The target is the bacterial large ribosomal subunit protein bL21: MYAVINFKGHQYKVKEGDKFVVNRLETEEGKNLTVKEVLMTFDEAETDIKVGHPFVEGGKVELKVLSHRLGDKIRVFKMKAKKRYMRNKGHRQNETVVEVVKIG

The starting binder is a nanobody, numbered sequentially along its chain: QVQLVQSGGGLVQAGGSLRLSCAASVRTFSEYVMGWYRQAPGKQRELVADIGRRGSTNYADSGKGRFTISRDNAKNTVYLQMNRLKPEDTAVYYCHAVRYFIPGDDAWGQGTQVTVSS

All structures and binding effects here are computed predictions that only experiments could confirm.

## Trial 1: Positions 100 and 102

What happens if the binder's CDR3 takes two replacements, tyrosine 100 to arginine and isoleucine 102 to arginine? Predicted binding is reduced relative to the parent, the best design so far and here the starting one. Tyr100 hydrogen-bonds to the target's Arg69 and Glu95. Arg100 forms a salt bridge with Glu95 but loses the bond to Arg69, whose positive charge may repel it. Position 102 stays peripheral, and the parent is kept.

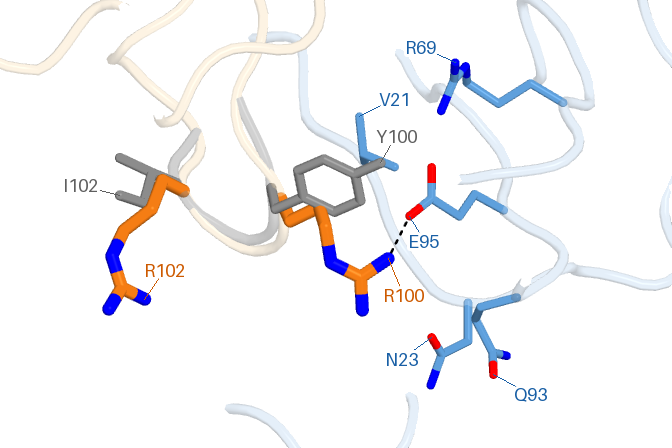
Tyrosine 100 and isoleucine 102 to arginine, with old side chains gray, new ones orange and target residues, including Val21, Arg69 and Glu95, blue. These views use one predicted model apiece and draw its polar contacts as dashes; the text counts only contacts that most of the models share.

## Trial 2: Positions 50 and 102

How does the binder respond to aspartate 50 to serine in CDR2, with isoleucine 102 to valine? The pair is predicted to impair binding greatly. Asp50 makes a salt bridge with the target's Arg69, which neutral serine cannot do. The nanobody docks differently, with Ser50 bonding to the backbone of the target's Thr47, so a lost charge anchor is a plausible cause. The parent stays.

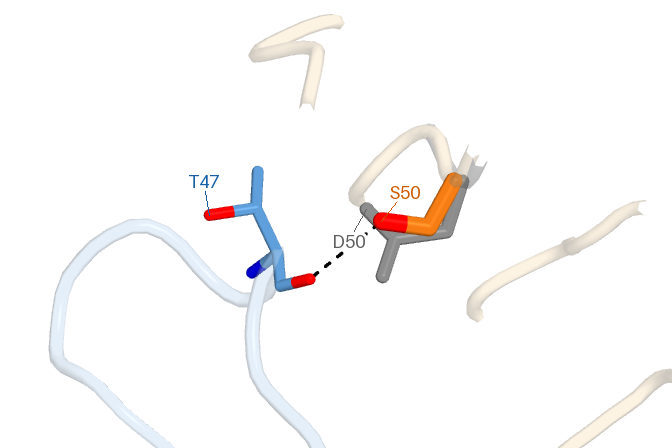
Aspartate 50 to serine beside the target's Thr47, with the two binders superimposed.

## Trial 3: Positions 52 and 53

What about glycine 52 to glutamate and arginine 53 to methionine, both in CDR2? Predicted binding falls sharply, and the variant is dropped. In the parent, Gly52 lies near the target's Asp72, to which the backbone of Arg53 hydrogen-bonds. Adding a negative charge and removing a positive one could disfavor that approach, though the variant has no reliable docked structure to check.

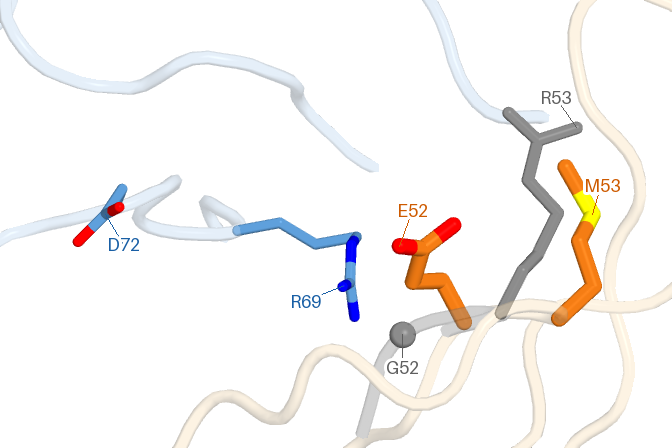
Glycine 52 to glutamate and arginine 53 to methionine, with the target's Arg69 and Asp72.

## Trial 4: Positions 99 and 104

Where do arginine 99 to serine and glycine 104 to tyrosine take CDR3? Predicted binding is much reduced, so the parent remains. Arg99 pairs backbone to backbone with the target's Val21, while Gly104 only grazes the target's Asp18 and Lys19. The variant cannot be placed with confidence. Tyrosine may forbid a bend that glycine allows, but either replacement could be responsible.

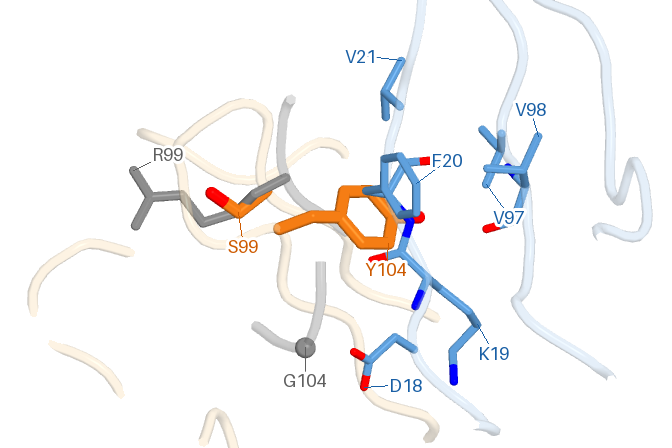
Arginine 99 to serine and glycine 104 to tyrosine, overlaid on the parent complex near the target's Asp18, Lys19 and Val21.

## Trial 5: Positions 33 and 56

What follows from valine 33 to asparagine in CDR1 and serine 56 to threonine in CDR2? Together they are predicted to impair binding. Val33 packs against the target's Arg69, which polar Asn33 only brushes. Ser56 makes several hydrogen bonds with the target's Asp72, whereas Thr56 engages Arg69 and Leu70 instead. The binder's Gly55 also lets go of Asp72, suggesting a disturbed loop. Neither replacement is kept.

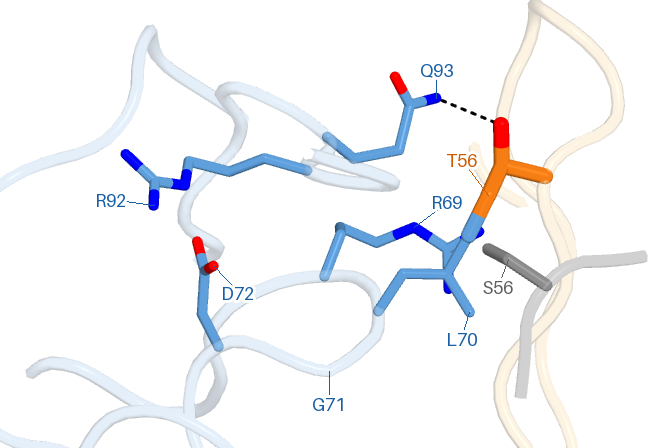
Serine 56 to threonine, with the target's Arg69, Leu70 and Asp72.

## Trial 6: Positions 53 and 99

How does the binder fare with arginine 53 to lysine and arginine 99 to glycine? Predicted binding drops steeply, and the parent stands. Both positions keep their backbone bonds, to the target's Asp72 and Val21 respectively, so their own contacts do not explain this. Elsewhere, the binder's Tyr37, His96 and Val98 each lose a contact, perhaps because glycine loosens CDR3.

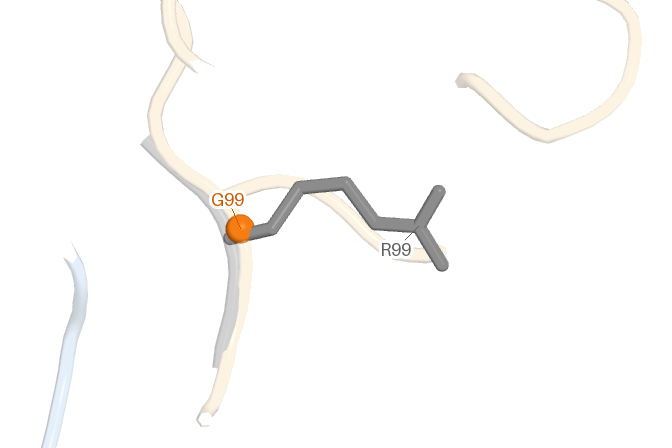
Arginine 99 to glycine, with no target residue close enough to be drawn.

## Trial 7: Positions 100 and 101

What is the effect of tyrosine 100 to serine and phenylalanine 101 to glycine in CDR3? Predicted binding is improved, and this variant becomes the parent. Ser100 gives up tyrosine's bonds to the target's Arg69 and Glu95. Gly101 loses the ring's packing on the target's Tyr12 and Val22 but keeps the backbone bond to Val21. Lost contacts cannot explain a gain, though a less bulky loop may settle more easily against this strand.

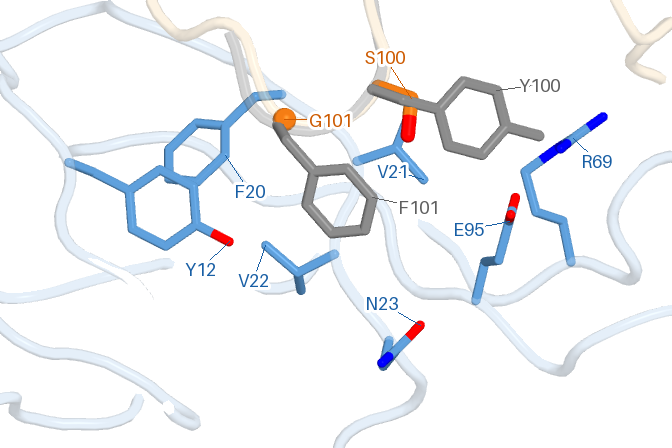
Tyrosine 100 to serine and phenylalanine 101 to glycine, with the target's Tyr12, Val21, Val22, Arg69 and Glu95.

## Trial 8: Positions 55 and 102

What do glycine 55 to asparagine and isoleucine 102 to glycine do to the binder? They are predicted to impair binding severely and are discarded. In the parent, Gly55 has little contact with the target's Asp72, and Ile102 little with its Lys19 and Phe20. No dependable complex emerges for the variant. These residues may matter through loop shape, since adding or removing glycine changes how a backbone can bend.

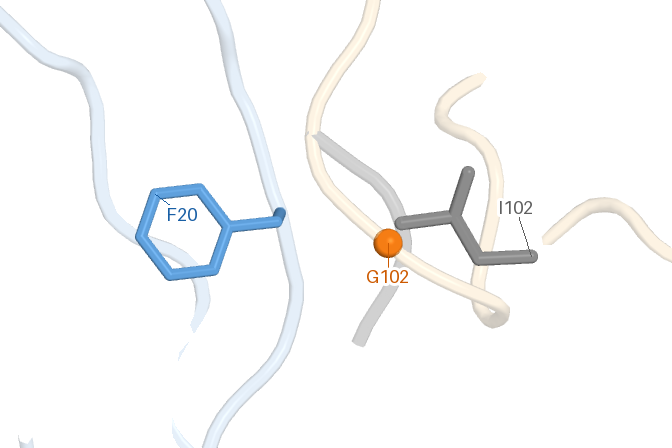
Isoleucine 102 to glycine, next to the target's Phe20.

## Trial 9: Positions 51 and 106

And if the replacements are isoleucine 51 to glutamate in CDR2 and aspartate 106 to tyrosine in CDR3? Predicted binding is greatly reduced, leaving the parent in place. Asp106 forms a salt bridge with the target's Lys19, which tyrosine cannot make. Ile51 hardly meets the target, but this position usually faces a nanobody's core, where a charge is costly. The variant's placement is too uncertain to tell which matters.

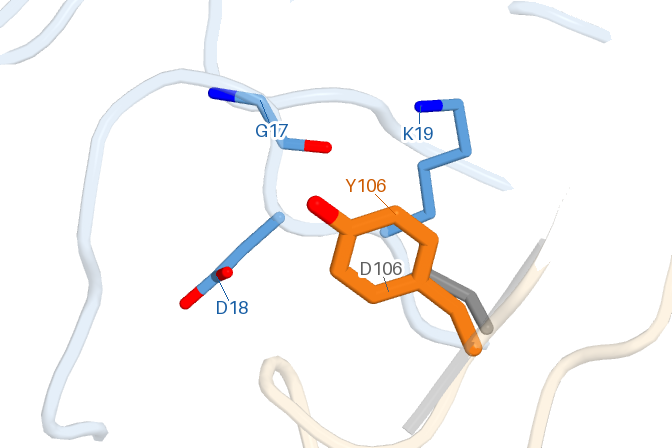
Aspartate 106 to tyrosine, with the target's Gly17, Asp18 and Lys19.

## Trial 10: Positions 56 and 101

What comes of serine 56 to glutamine, with glycine 101 back to phenylalanine? Predicted binding is reduced, and neither is carried forward. Gln56 reaches the target's Leu70, Gly71 and Arg92 but loses serine's side-chain bond to Asp72, while the binder's Thr57 loses its bond to Arg92. Phe101 packs on the target's Tyr12, Val22 and Asn23. The larger side chains touch more of the target, yet may nudge the loops out of position.

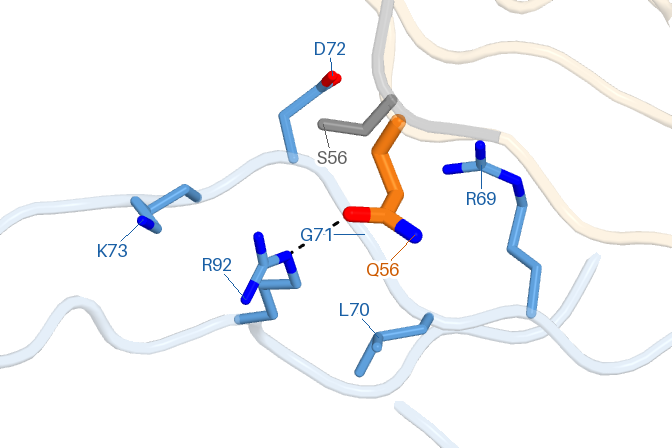
Serine 56 to glutamine, with the target's Leu70, Gly71, Asp72 and Arg92.

## Trial 11: Positions 98 and 103

How does CDR3 take valine 98 to tyrosine and proline 103 to isoleucine? The predicted loss of binding is large, and the parent is retained. Val98 rests on the target's Lys19, Phe20, Val21 and Val97, and Pro103 on its Tyr12, Val14, Asp18 and Phe20. The variant finds no convincing docking position. Larger side chains may crowd these patches, and losing proline may relax the loop.

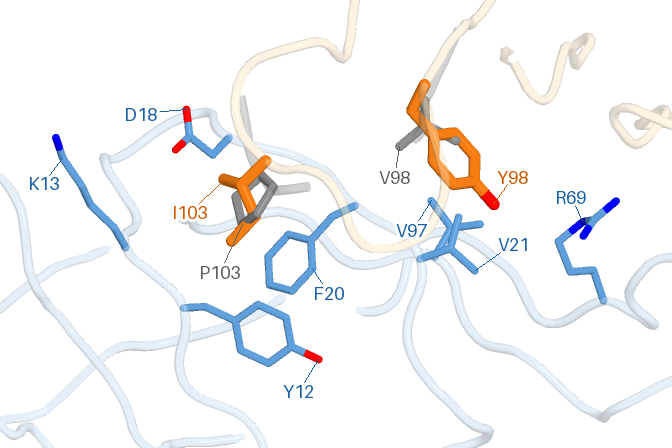
Valine 98 to tyrosine and proline 103 to isoleucine, overlaid on the parent complex near the target's Tyr12, Phe20, Val21 and Val97.

## Trial 12: Positions 56 and 99

What should we expect from serine 56 to tyrosine and arginine 99 to leucine in the binder? Predicted binding is far weaker, so both are set aside. The nanobody docks in another arrangement, where Tyr56 touches the target's Asp72 without serine's hydrogen bonds. Leu99 lies against the target's Lys19 and Val97 and no longer pairs with Val21. New packing seems a poor substitute for those bonds.

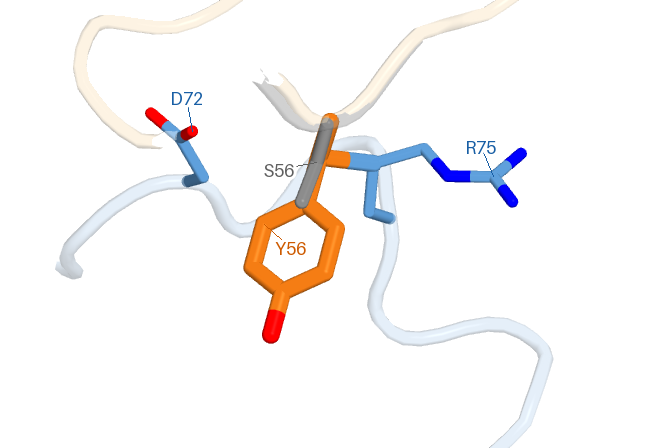
Serine 56 to tyrosine near the target's Asp72 and Arg75, with the two binders superimposed.

## Trial 13: Position 33

What does valine 33 to isoleucine in CDR1 do alone? It is predicted to improve binding and gives the new parent. Ile33 keeps valine's packing on the target's Arg69 and also reaches Val21, although the binder's Val98 loses touch with the target's Val97. The extra carbon probably fills space between Val21 and the nonpolar stem of Arg69.

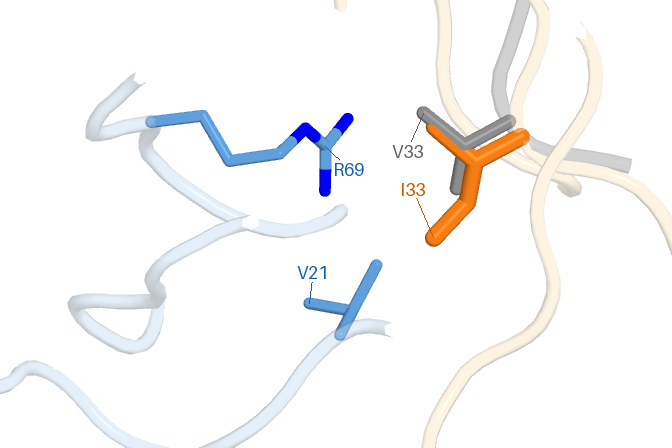
Valine 33 to isoleucine, with the target's Val21 and Arg69.

## Trial 14: Positions 98 and 103

What happens in CDR3 with valine 98 to threonine and proline 103 to phenylalanine? Predicted binding declines heavily, and the parent stays. Threonine puts a hydroxyl where valine packs on the target's Phe20 and Val21, and phenylalanine is far bulkier than the proline lying against the target's Tyr12 and Val14. Either might spoil the fit, but there is no trustworthy complex to inspect.

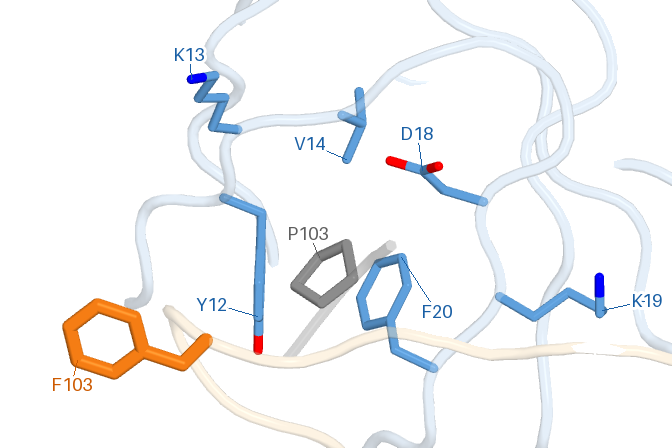
Proline 103 to phenylalanine, overlaid on the parent complex near the target's Tyr12, Val14 and Phe20.

## Trial 15: Position 50

How does the binder respond to aspartate 50 to glycine by itself? This is predicted to impair binding greatly and is not kept. Glycine removes the side chain that packs on the target's Arg69 and forms a salt bridge with it, and the docking becomes uncertain. This time the loss belongs to position 50 alone. Together with the serine in trial 2, it suggests that the charge pair anchors the binder.

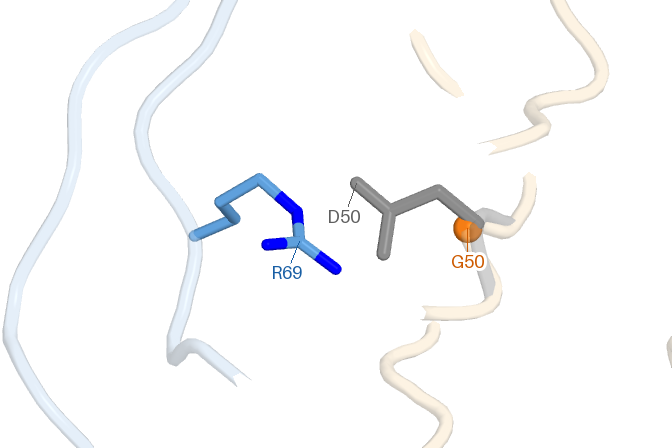
Aspartate 50 to glycine, overlaid on the parent complex beside the target's Arg69.

## Trial 16: Positions 100 and 106

What results from serine 100 back to tyrosine, with aspartate 106 to serine in CDR3? Predicted binding is improved, making this the parent. Where Ser100 only skims the target's Val21, Tyr100 packs on Val21, Val22 and Glu95 and bonds to Asn23. Ser106 gives up the salt bridge to the target's Lys19 but still bonds to its backbone, and no longer holds a negative charge near the target's Asp18. The binder's His96 and Ala107 gain bonds to Lys19. Better packing, less repulsion or both may account for the gain.

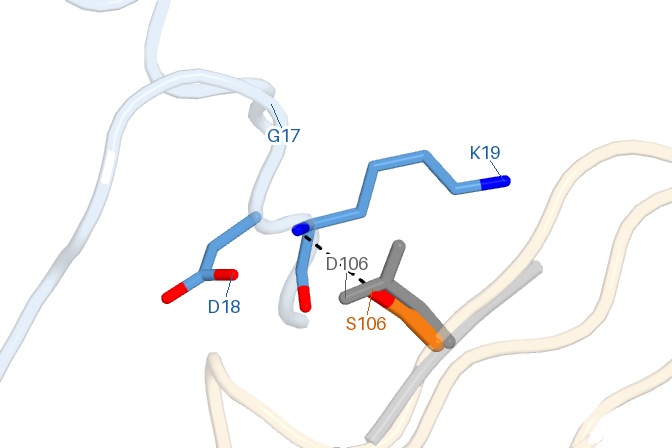
Aspartate 106 to serine, with the target's Gly17, Asp18 and Lys19.

## Trial 17: Positions 56 and 103

Where do serine 56 to threonine and proline 103 to leucine leave the binder? Predicted binding is sharply reduced, and the parent is kept. Ser56 bonds to the target's Asp72 and Lys73, while Pro103 packs around the target's Phe20 and pairs with the Lys19 backbone. The variant has no reliable placement. Both positions may need their compact shapes, though neither is tested alone.

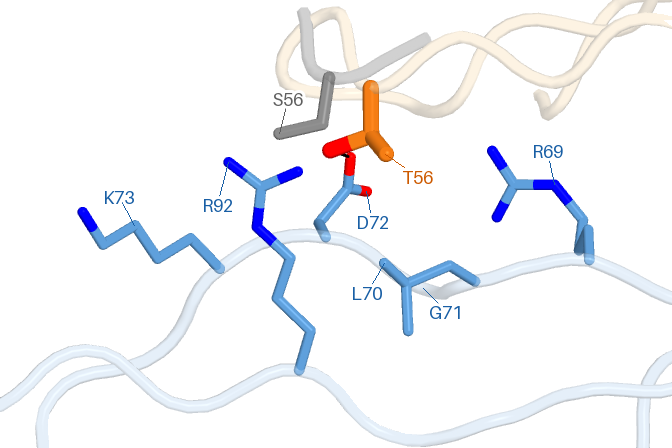
Serine 56 to threonine, with the target's Asp72, Lys73 and Arg92.

## What this target wants

The best design comes from trial 16, and its predicted binding is far better than at the start, with a confidently modelled interface. Its net replacements are valine 33 to isoleucine, phenylalanine 101 to glycine and aspartate 106 to serine.

Its sequence is: QVQLVQSGGGLVQAGGSLRLSCAASVRTFSEYIMGWYRQAPGKQRELVADIGRRGSTNYADSGKGRFTISRDNAKNTVYLQMNRLKPEDTAVYYCHAVRYGIPGDSAWGQGTQVTVSS

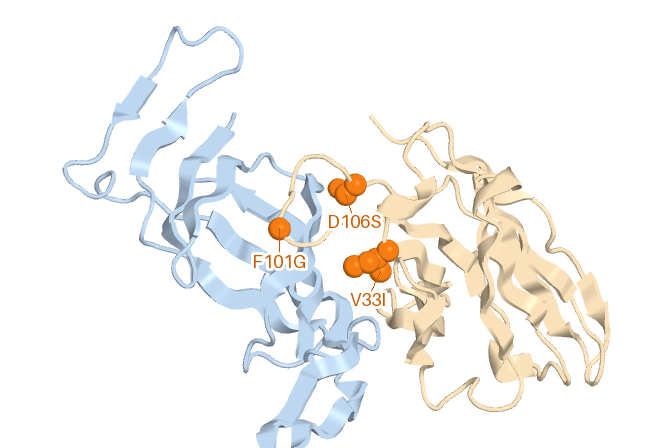
The final complex, with the target pale blue, the binder pale orange and side chains that differ from the start as orange spheres.

Around the target's Arg69, the predictions favor aspartate at binder position 50 for the salt bridge and nonpolar isoleucine at 33 for packing. These are the only choices tested singly. At the target's Asp72, they favor an intact CDR2 turn that offers backbone hydrogen bonds, with small Ser56. The framework's Tyr37, Leu47 and Trp108 cover the target's Leu66 and Ser67.

Along the target's strand from Asp18 to Asn23, they favor backbone pairing through the binder's Arg99, Gly101 and Pro103, compact nonpolar packing from Val98 and Pro103, tyrosine at 100 beside glycine at 101, and small, neutral serine at 106.

They disfavor removing the Asp50 side chain and, on the weaker evidence of paired replacements, enlarging 56 or 103, replacing Val98 or Arg99, and altering apparent loop-shaping residues such as Gly52, Gly55 and Gly104.